Mutating a minibinder against a DUF2249 protein

The target is a DUF2249 domain-containing protein from Terasakiella, or possibly one domain of it.

Target sequence: MTIKANNNYPCDGKIPEGWDLPELKDRVEIKDNCVFADLTGLSAPTPMVGTLKILEQLSTEQHFEGLYPHSPIQLFPHLNENGWSWEVLEKTPKGVTLKIFKESKTA

Starting binder sequence: SKEEKERFLRFFRRMIRINFRYYKKLGVKNLKVLLRNGDDIVAEITPNSTDAELDAAIKRVAKASGMSIIDVLKKVFDGDPDVYELVDDDDDQ

Computed backbone of the complex, before any changes:
């Protein structure tokens, strides 16, 4: 285990069925309501599968910010399928930062 | 490994179905996916393709390219145009 000694993923290191993604454990940081992951340097499909697994565990108050090595075009259909909104925060030669969130609803 | 290959293929099938639903919602009418080895189209995938046909298409690319099935699928997941191209035949001029 190579994550920060005293921190776990938001989902307590649980990774959804079929995928054990130990390389994510030292890449996820939580500050306030933002769950951030640096997904650069990871081979496919880990940035996409890892994002989807993290999103499954977000609380209603949290949002996700991911730094990807390139635009995650294959991710967007999955986000739409699961009701997530997204916004590109930054594009640089080093990567793309994407904010992923659910719109609040009054009920 | 055999387990890893099966996991990658399951995710590929899911990805294809989700992609077709997504682009149909955007109004794309004659959607298909081309699997390639560089300039050569090796397989076509349509909304009617079965899971077996999806797996077979990947195997054809692996055979044509000399890559493993997993390495082919990594390129597909990245959207690498040497291997994966999503097209709308209605806009083909």
């Amino acid at each position: 285990m190579t994550i920060k000694a005293n921190n776990n993923y938001p989902c307590d290191g649980k990774i959804p069925e079929g995928w054990d993604l130990p390389e994510l454990k030292d890449r996820v940081e939580i500050k306030d309501n933002c769950v951030f992951a640096d997904l650069t340097g990871l081979s496919a499909p880990t940035p996409m599968v890892g994002t989807l697994k993290i999103l499954e565990q977000l609380s209603t108050e949290q949002h996700f910010e991911g730094l990807y090595p390139h635009s995650p075009i294959q991710l967007f259909p999955h986000l739409n399928e699961n009701g997530w909104s997204w916004e590109v925060l930054e594009k640089t030669p080093k990567g793309v930062t994407l904010k992923i969130f659910k719109e609040s609803k009054t009920a | 490994s055999k387990e890893e290959k099966e996991r990658f293929l399951r995710f590929f099938r899911r990805m294809i179905r989700i992609n077709f639903r997504y682009y149909k919602k955007l109004g794309v009418k004659n959607l298909k996916v081309l699997l390639r080895n560089g300039d050569d189209i090796v397989a076509e995938i349509t909304p009617n393709s079965t899971d077996a046909e999806l797996d077979a298409a990947i195997k054809r690319v692996a055979k044509a390219s000399g890559m493993s099935i997993i390495d082919v699928l990594k390129k597909v997941f990245d959207g690498d145009p040497d291997v994966y191209e999503l097209v709308d035949d209605d806009d083909d001029q």

Every structure and binding outcome here comes from computation, and none has been measured.

Mutant 1. What happens when the binder takes Arg21 to Asn and Lys25 to Leu in its first helix, and Tyr84 to Gln in its third strand? Prediction: Binding weakens greatly, and the starting design stays. No reliable complex emerges. Arg21 forms a salt bridge with target Glu81, which short, neutral Asn cannot reproduce. Tyr84 rests against target Gln74, while Lys25 only grazes target Asn80. Losing the charge pair or the ring could explain the result.

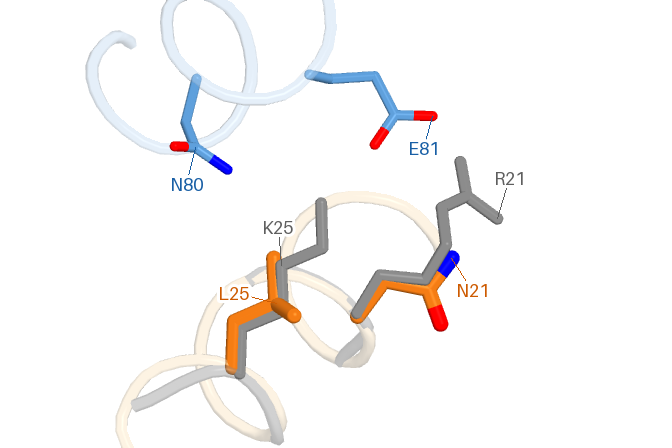
Arg21 to Asn and Lys25 to Leu, overlaid on the earlier pose near target Asn80 and Glu81, with old side chains gray, new ones orange and target residues blue. These views use one predicted model apiece and draw its polar contacts as dashes; some don't hold up in repeat predictions, and the text doesn't count them.

Mutant 2. How does the binder fare with Asn19 to His, Arg21 to Tyr and Tyr84 to Gln? Prediction: The calculation strongly disfavors the set and cannot place the binder with confidence. His puts a bulkier ring where Asn19 meets target Pro77. The charge facing target Glu81 and the ring at binder position 84 are again removed together, so their effects remain entangled.

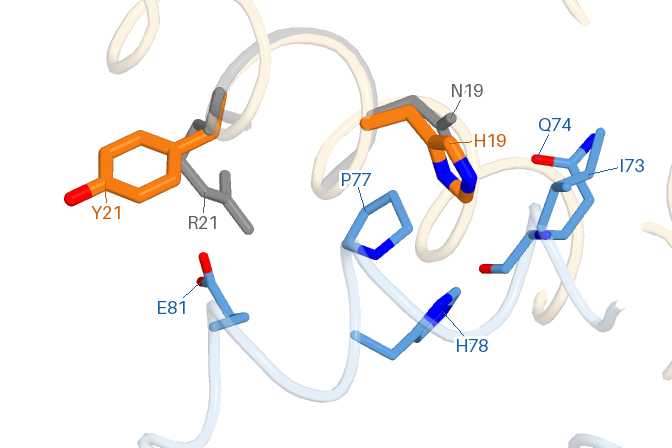
Asn19 to His and Arg21 to Tyr, overlaid on the earlier pose near target Gln74, Pro77 and Glu81.

Mutant 3. What follows from Arg7 to Thr and Asn19 to Ile in the first helix, with Asp78 to Met in the third? Prediction: These mutations are highly deleterious, leaving the binding mode uncertain. In the starting design, Arg7 hydrogen bonds to the backbone of target Gly18 and lies against target Trp19, a reach Thr probably lacks. Ile and Met also replace polar groups beside target Pro77 and His70, respectively.

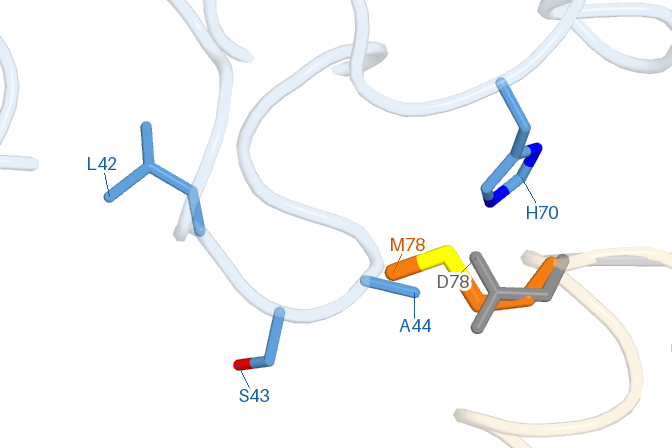
Asp78 to Met, overlaid on the earlier pose near target Ser43, Ala44 and His70.

Mutant 4. What is the effect of Ile18 to Phe, Asn19 to Gln and Phe77 to Ile? Prediction: Binding weakens, and the binder shifts. Phe18 keeps the contacts of Ile with target Pro77, His78 and Glu81 and adds Cys11. Ile77 touches target Ala44 as well as Pro45, but Gln19 only skims target Pro77. Although new contacts form with target His70 and Ile73, binder Arg21 loses its salt bridge and binder Met15 leaves target His78. The larger ring at position 18 may displace the helix.

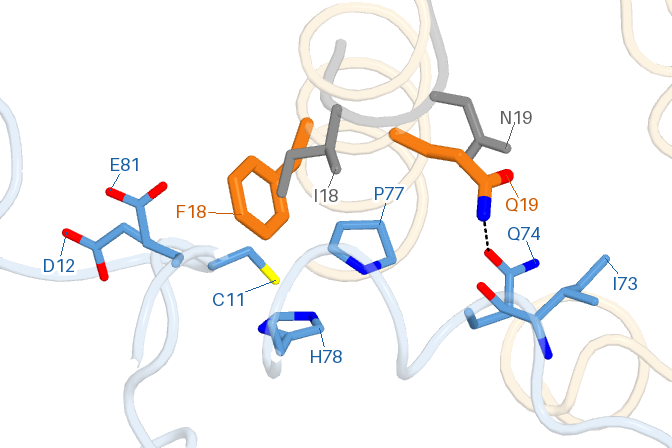
Ile18 to Phe and Asn19 to Gln, with target Cys11, Pro77, His78 and Glu81.

Mutant 5. What do Arg7 to Ile, Tyr22 to Leu and the loop mutation Gly79 to Thr do together? Prediction: They are strongly disfavored, and no dependable pose is found. Ile cannot donate the side-chain hydrogen bond that Arg7 gives target Gly18. Leu lacks the broad face that Tyr22, in the first helix, lays on target Pro77 and Asn80. Branched Thr might also strain the binder loop beside target Gln74.

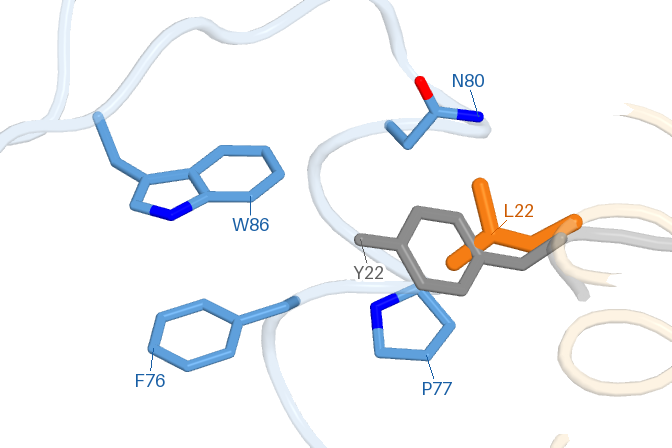
Tyr22 to Leu, overlaid on the earlier pose near target Phe76, Pro77, Asn80 and Trp86.

Mutant 6. How does binding respond to Phe8 to His, Phe11 to Tyr and Phe77 to Leu? Prediction: It weakens sharply, with no trustworthy complex. The original rings cover nonpolar target surface: Phe8 on Trp19 and Pro45, Phe11 on Met48, Val49 and Leu52, and Phe77 on Pro45. Burying a Tyr hydroxyl there could be costly, as could shrinking Phe77, but no single mutation can be blamed.

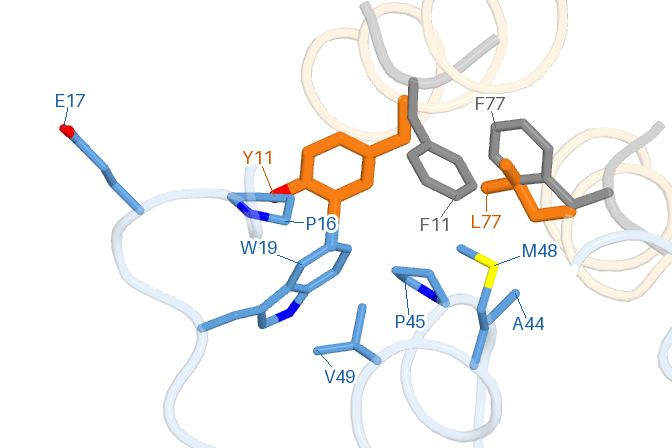
Phe11 to Tyr and Phe77 to Leu, with target Trp19, Pro45, Met48 and Val49.

Mutant 7. What comes of Arg7 to Lys, Phe77 to His and Asp78 to Glu? Prediction: The combination is deleterious. Lys7 still lies on target Trp19 but loses the hydrogen bond to Gly18. His77 brings a polar ring against nonpolar target Pro45 and Met48, and the longer Glu78 trades target His70 for Ala44. Binder Tyr84 also leaves target Gln74. Preserving charge or ring shape is apparently not enough.

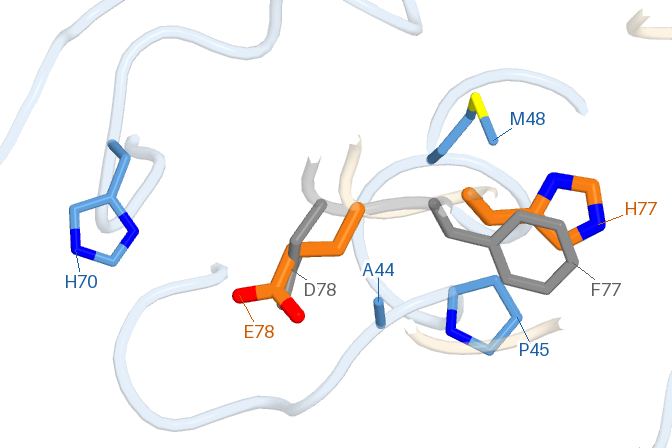
Phe77 to His and Asp78 to Glu, with target Ala44, Pro45, Met48 and His70.

Mutant 8. Within the first helix, what is the result of Phe11 to Trp, Ile18 to Val and Lys25 to Asn? Prediction: The calculation disfavors this mutant by a wide margin and gives no convincing placement. Trp may be too large for the space Phe11 fills against target Met48, Val49 and Leu52. Val trims the side chain facing target Pro77, His78 and Glu81, while Lys25 has little contact to lose.

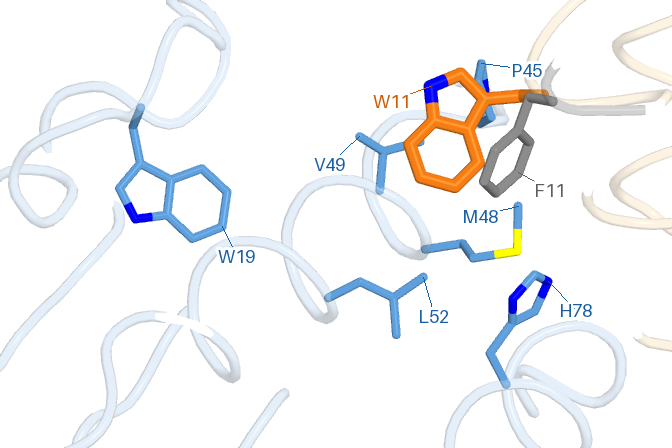
Phe11 to Trp, with target Met48, Val49 and Leu52.

Mutant 9. Where do Arg7 to Leu, Asn19 to Ile and Tyr22 to His lead? Prediction: Binding is much weaker, and the pose is unresolved. Leu gives up the hydrogen bond to target Gly18, Ile puts a branched hydrocarbon beside target Pro77, and His offers target Pro77 and Asn80 a smaller ring than Tyr. Any of these could contribute.

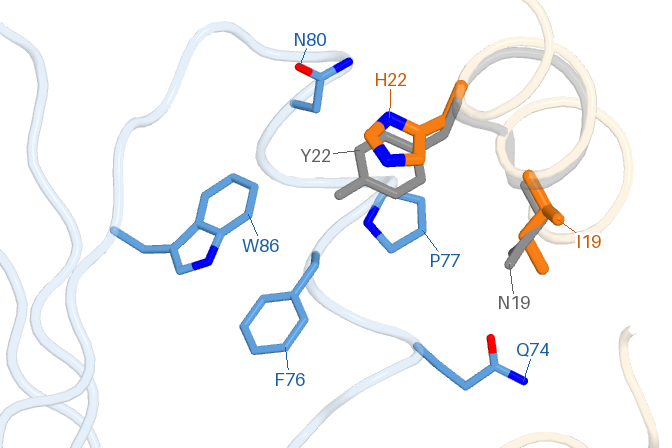
Tyr22 to His and Asn19 to Ile, overlaid on the earlier pose near target Gln74, Pro77 and Asn80.

Mutant 10. How do Met15 to Tyr, Tyr22 to Lys and Tyr84 to Phe affect the binder? Prediction: They weaken binding, so the starting design is still the best design so far. The binder adopts a different pose, in which Tyr15 and Phe84 have no lasting target contact and Lys22 only brushes target Pro77. A rigid ring may fit poorly where flexible Met15 lay against target Gln74 and His78, though the move obscures individual effects.

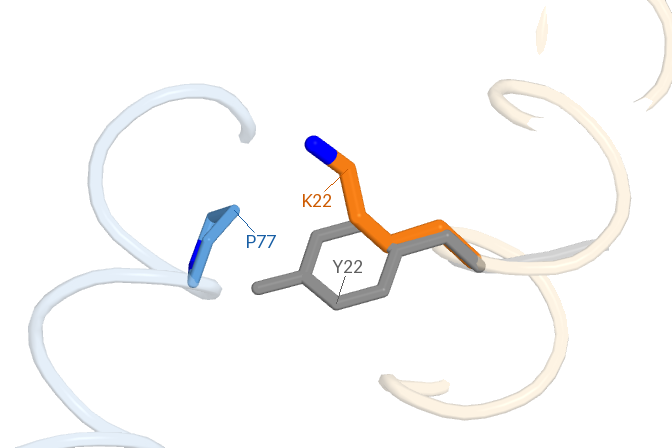
Tyr22 to Lys near target Pro77, with the old binder overlaid on the new pose.

Mutant 11. What happens with Ile18 to Ala, Lys74 to Gln in the third helix, and Gly79 to Ala? Prediction: The set is beneficial and is carried forward. Binder Gln74 keeps the contact Lys had with target Ala44 and adds a hydrogen bond to its backbone. The Ala79 methyl settles against target Ile73 and Gln74, where Gly hardly reached. Ala18 largely withdraws from target Pro77, His78 and Glu81, and binder Met15 loses target His78. The gains plausibly outweigh those losses, or the smaller residue may let the helix sit better.

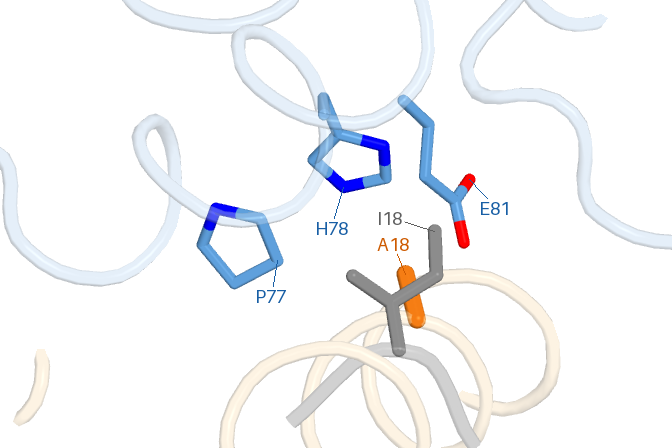
Ile18 to Ala, with target Pro77, His78 and Glu81.

Mutant 12. Starting from mutant 11, what do Arg7 to Gln, Phe11 to Leu and Lys63 to Ala do? Prediction: They strengthen binding, giving a new best design so far. Leu11 retains target Pro45 and Met48 but lets go of Pro16 and Val49. Gln7 touches target Trp19 more lightly than Arg did, and position 63, in the second helix, has no persistent target contact either way. The contacts do not explain the gain, although compact Leu may fit more comfortably.

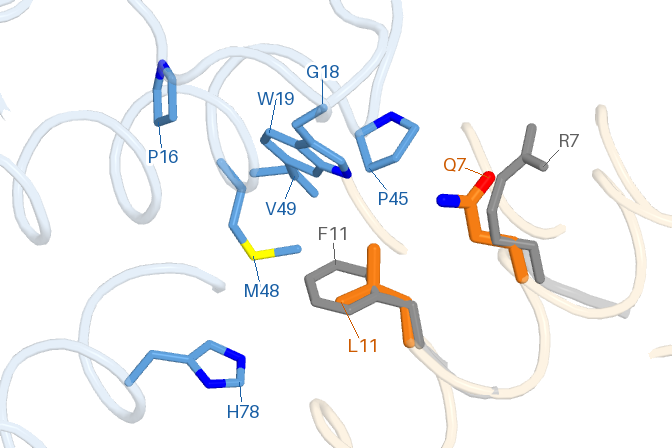
Phe11 to Leu and Arg7 to Gln, with target Pro16, Trp19, Pro45, Met48 and Val49.

Mutant 13. How does mutant 12 respond to Phe8 to His, Arg14 to His and Leu26 to Lys, all in the first helix? Prediction: The calculation favors the set, and all three are kept. Arg14 only grazed target His78, whereas His14 hydrogen bonds to the backbone of target Lys14 and rests on Lys14 and Pro16, a plausible source of the gain. His8 meets target Trp19 instead of Pro45, and position 26 stays off the interface. Binder Tyr22 exchanges target Trp86 for Phe76. His8 also appeared in mutant 6, so it is evidently acceptable with different partners.

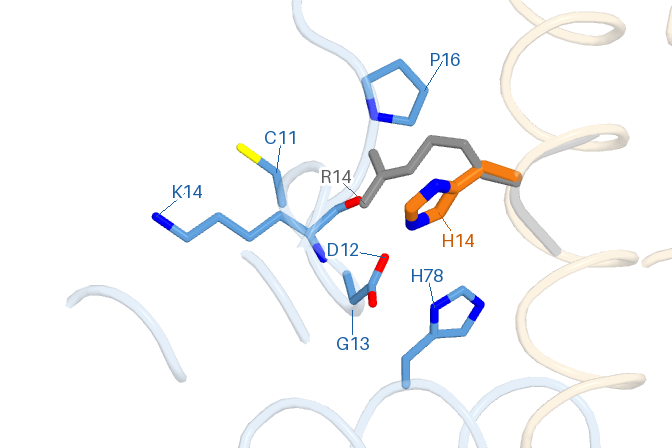
Arg14 to His near target Lys14, Pro16 and His78, with the old binder overlaid on the new pose.

Mutant 14. What follows when mutant 13 takes Leu11 to Tyr, Asn19 to Trp and Tyr84 to Asn? Prediction: The mutations are severely deleterious, and no credible complex forms. In mutant 13, Leu11 nestles among target Ile15, Trp19, Pro45 and Met48, a nonpolar setting that may not suit a hydroxyl. Asn19 hydrogen bonds to target Gln74, where Trp would be far bulkier, and Asn84 removes the ring that lies on that same residue.

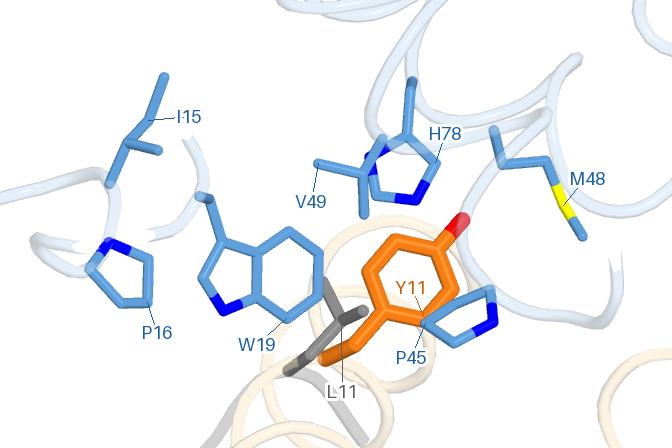
Leu11 to Tyr, with target Ile15, Trp19, Pro45 and Met48.

Mutant 15. What is the outcome of Leu11 to Trp, His14 to Ser and Met15 to Val? Prediction: Binding is weaker than in mutant 13. Trp11 sits on target Met48, Val49 and Leu52, away from Ile15 and Trp19. Ser14 hydrogen bonds to target His78 instead of Lys14, and Val15 touches target Met48 as well as Gln74. Binder Gln7 loses its hydrogen bond to target Gly18, and both Gln7 and His8 leave target Trp19. The new contacts seem a poor exchange for this target loop.

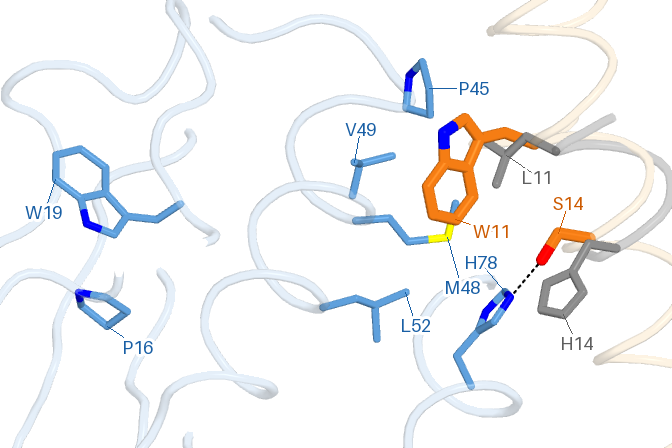
Leu11 to Trp and His14 to Ser, with target Pro16, Trp19, Met48, Val49 and His78.

Mutant 16. How do Leu11 to Val, Asp78 to Thr and Ala79 to Asn compare with the best design so far? Prediction: They are heavily disfavored, leaving no well-defined pose. Val may be too short to span target Ile15, Trp19, Pro45 and Met48. Thr removes the carboxylate at a position that hydrogen bonds to target His70, and Asn puts a larger, polar group against target Ile73 and Gln74.

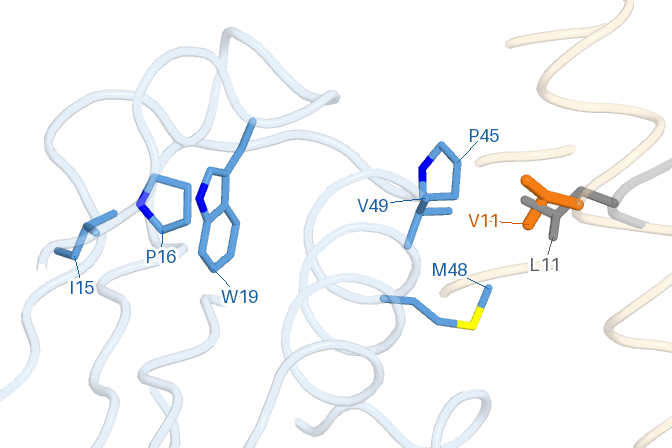
Leu11 to Val, with target Ile15, Trp19, Pro45 and Met48.

Mutant 17. What happens with Lys26 to Leu, Ala62 to Ser in the second helix, and Tyr84 to Trp? Prediction: The set is roughly neutral and is not kept. Positions 26 and 62 make no sustained target contact before or after, and Trp84 lies on target Gln74 as Tyr did. Reversing the earlier mutation at position 26 at no apparent cost suggests it contributed little to mutant 13.

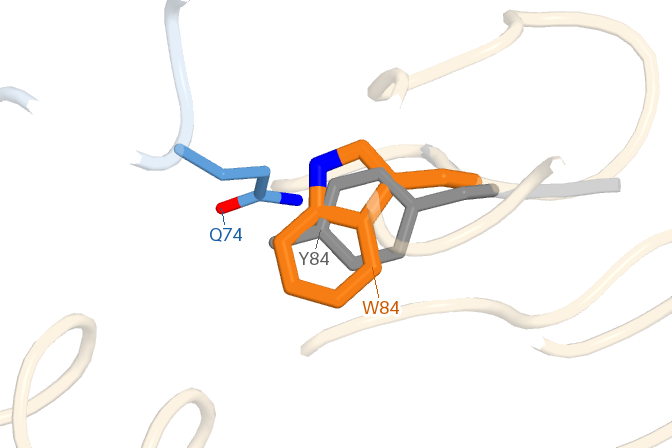
Tyr84 to Trp, with target Gln74.

The best design overall is mutant 13, which carries the mutations of mutants 11, 12 and 13. It is predicted to bind far more strongly than the starting design, with a confidently modelled interface.

Final binder sequence: SKEEKEQHLRLFRHMIRANFRYYKKKGVKNLKVLLRNGDDIVAEITPNSTDAELDAAIKRVAAASGMSIIDVLQKVFDADPDVYELVDDDDDQ

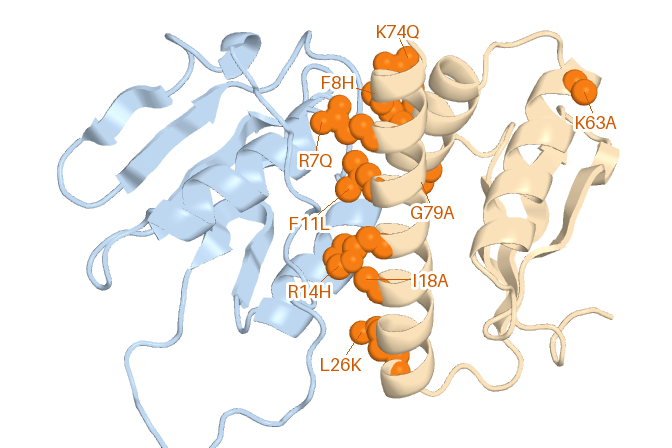
The final complex, with the target pale blue, the binder pale orange and side chains that differ from the start as orange spheres.

What does this target want from a binder? Mutations always came in groups, so each preference is an inference. The predictions favor a medium-sized nonpolar residue, Leu, at binder position 11, against target Ile15, Trp19, Pro45 and Met48. Every mutant with Tyr, Trp or Val there was disfavored. They also favor hydrogen bonds to exposed target backbone: binder Gln7 to Gly18, His14 to Lys14 and Gln74 to Ala44. Binder His8 adds contact with target Trp19.

Around target Gln74, the favored binder residues are flexible Met15, small polar Asn19, Val76 with its backbone hydrogen bond, small Ala79, and Tyr or Trp at position 84. Binder Tyr22 supplies a ring for target Phe76, Pro77 and Asn80, and binder Phe77 supplies one for target Ala44 and Pro45. Binder Arg21 pairs with target Asp12 and Glu81, while binder Asp78 hydrogen bonds to target His70.

The predictions argue against replacing binder Asn19, removing the charge at 21, lengthening or neutralizing Asp78, giving up Tyr22 or Phe77, or going larger than Ala at 79. Ala suffices at position 18, where extra contact from Phe came with weaker predicted binding.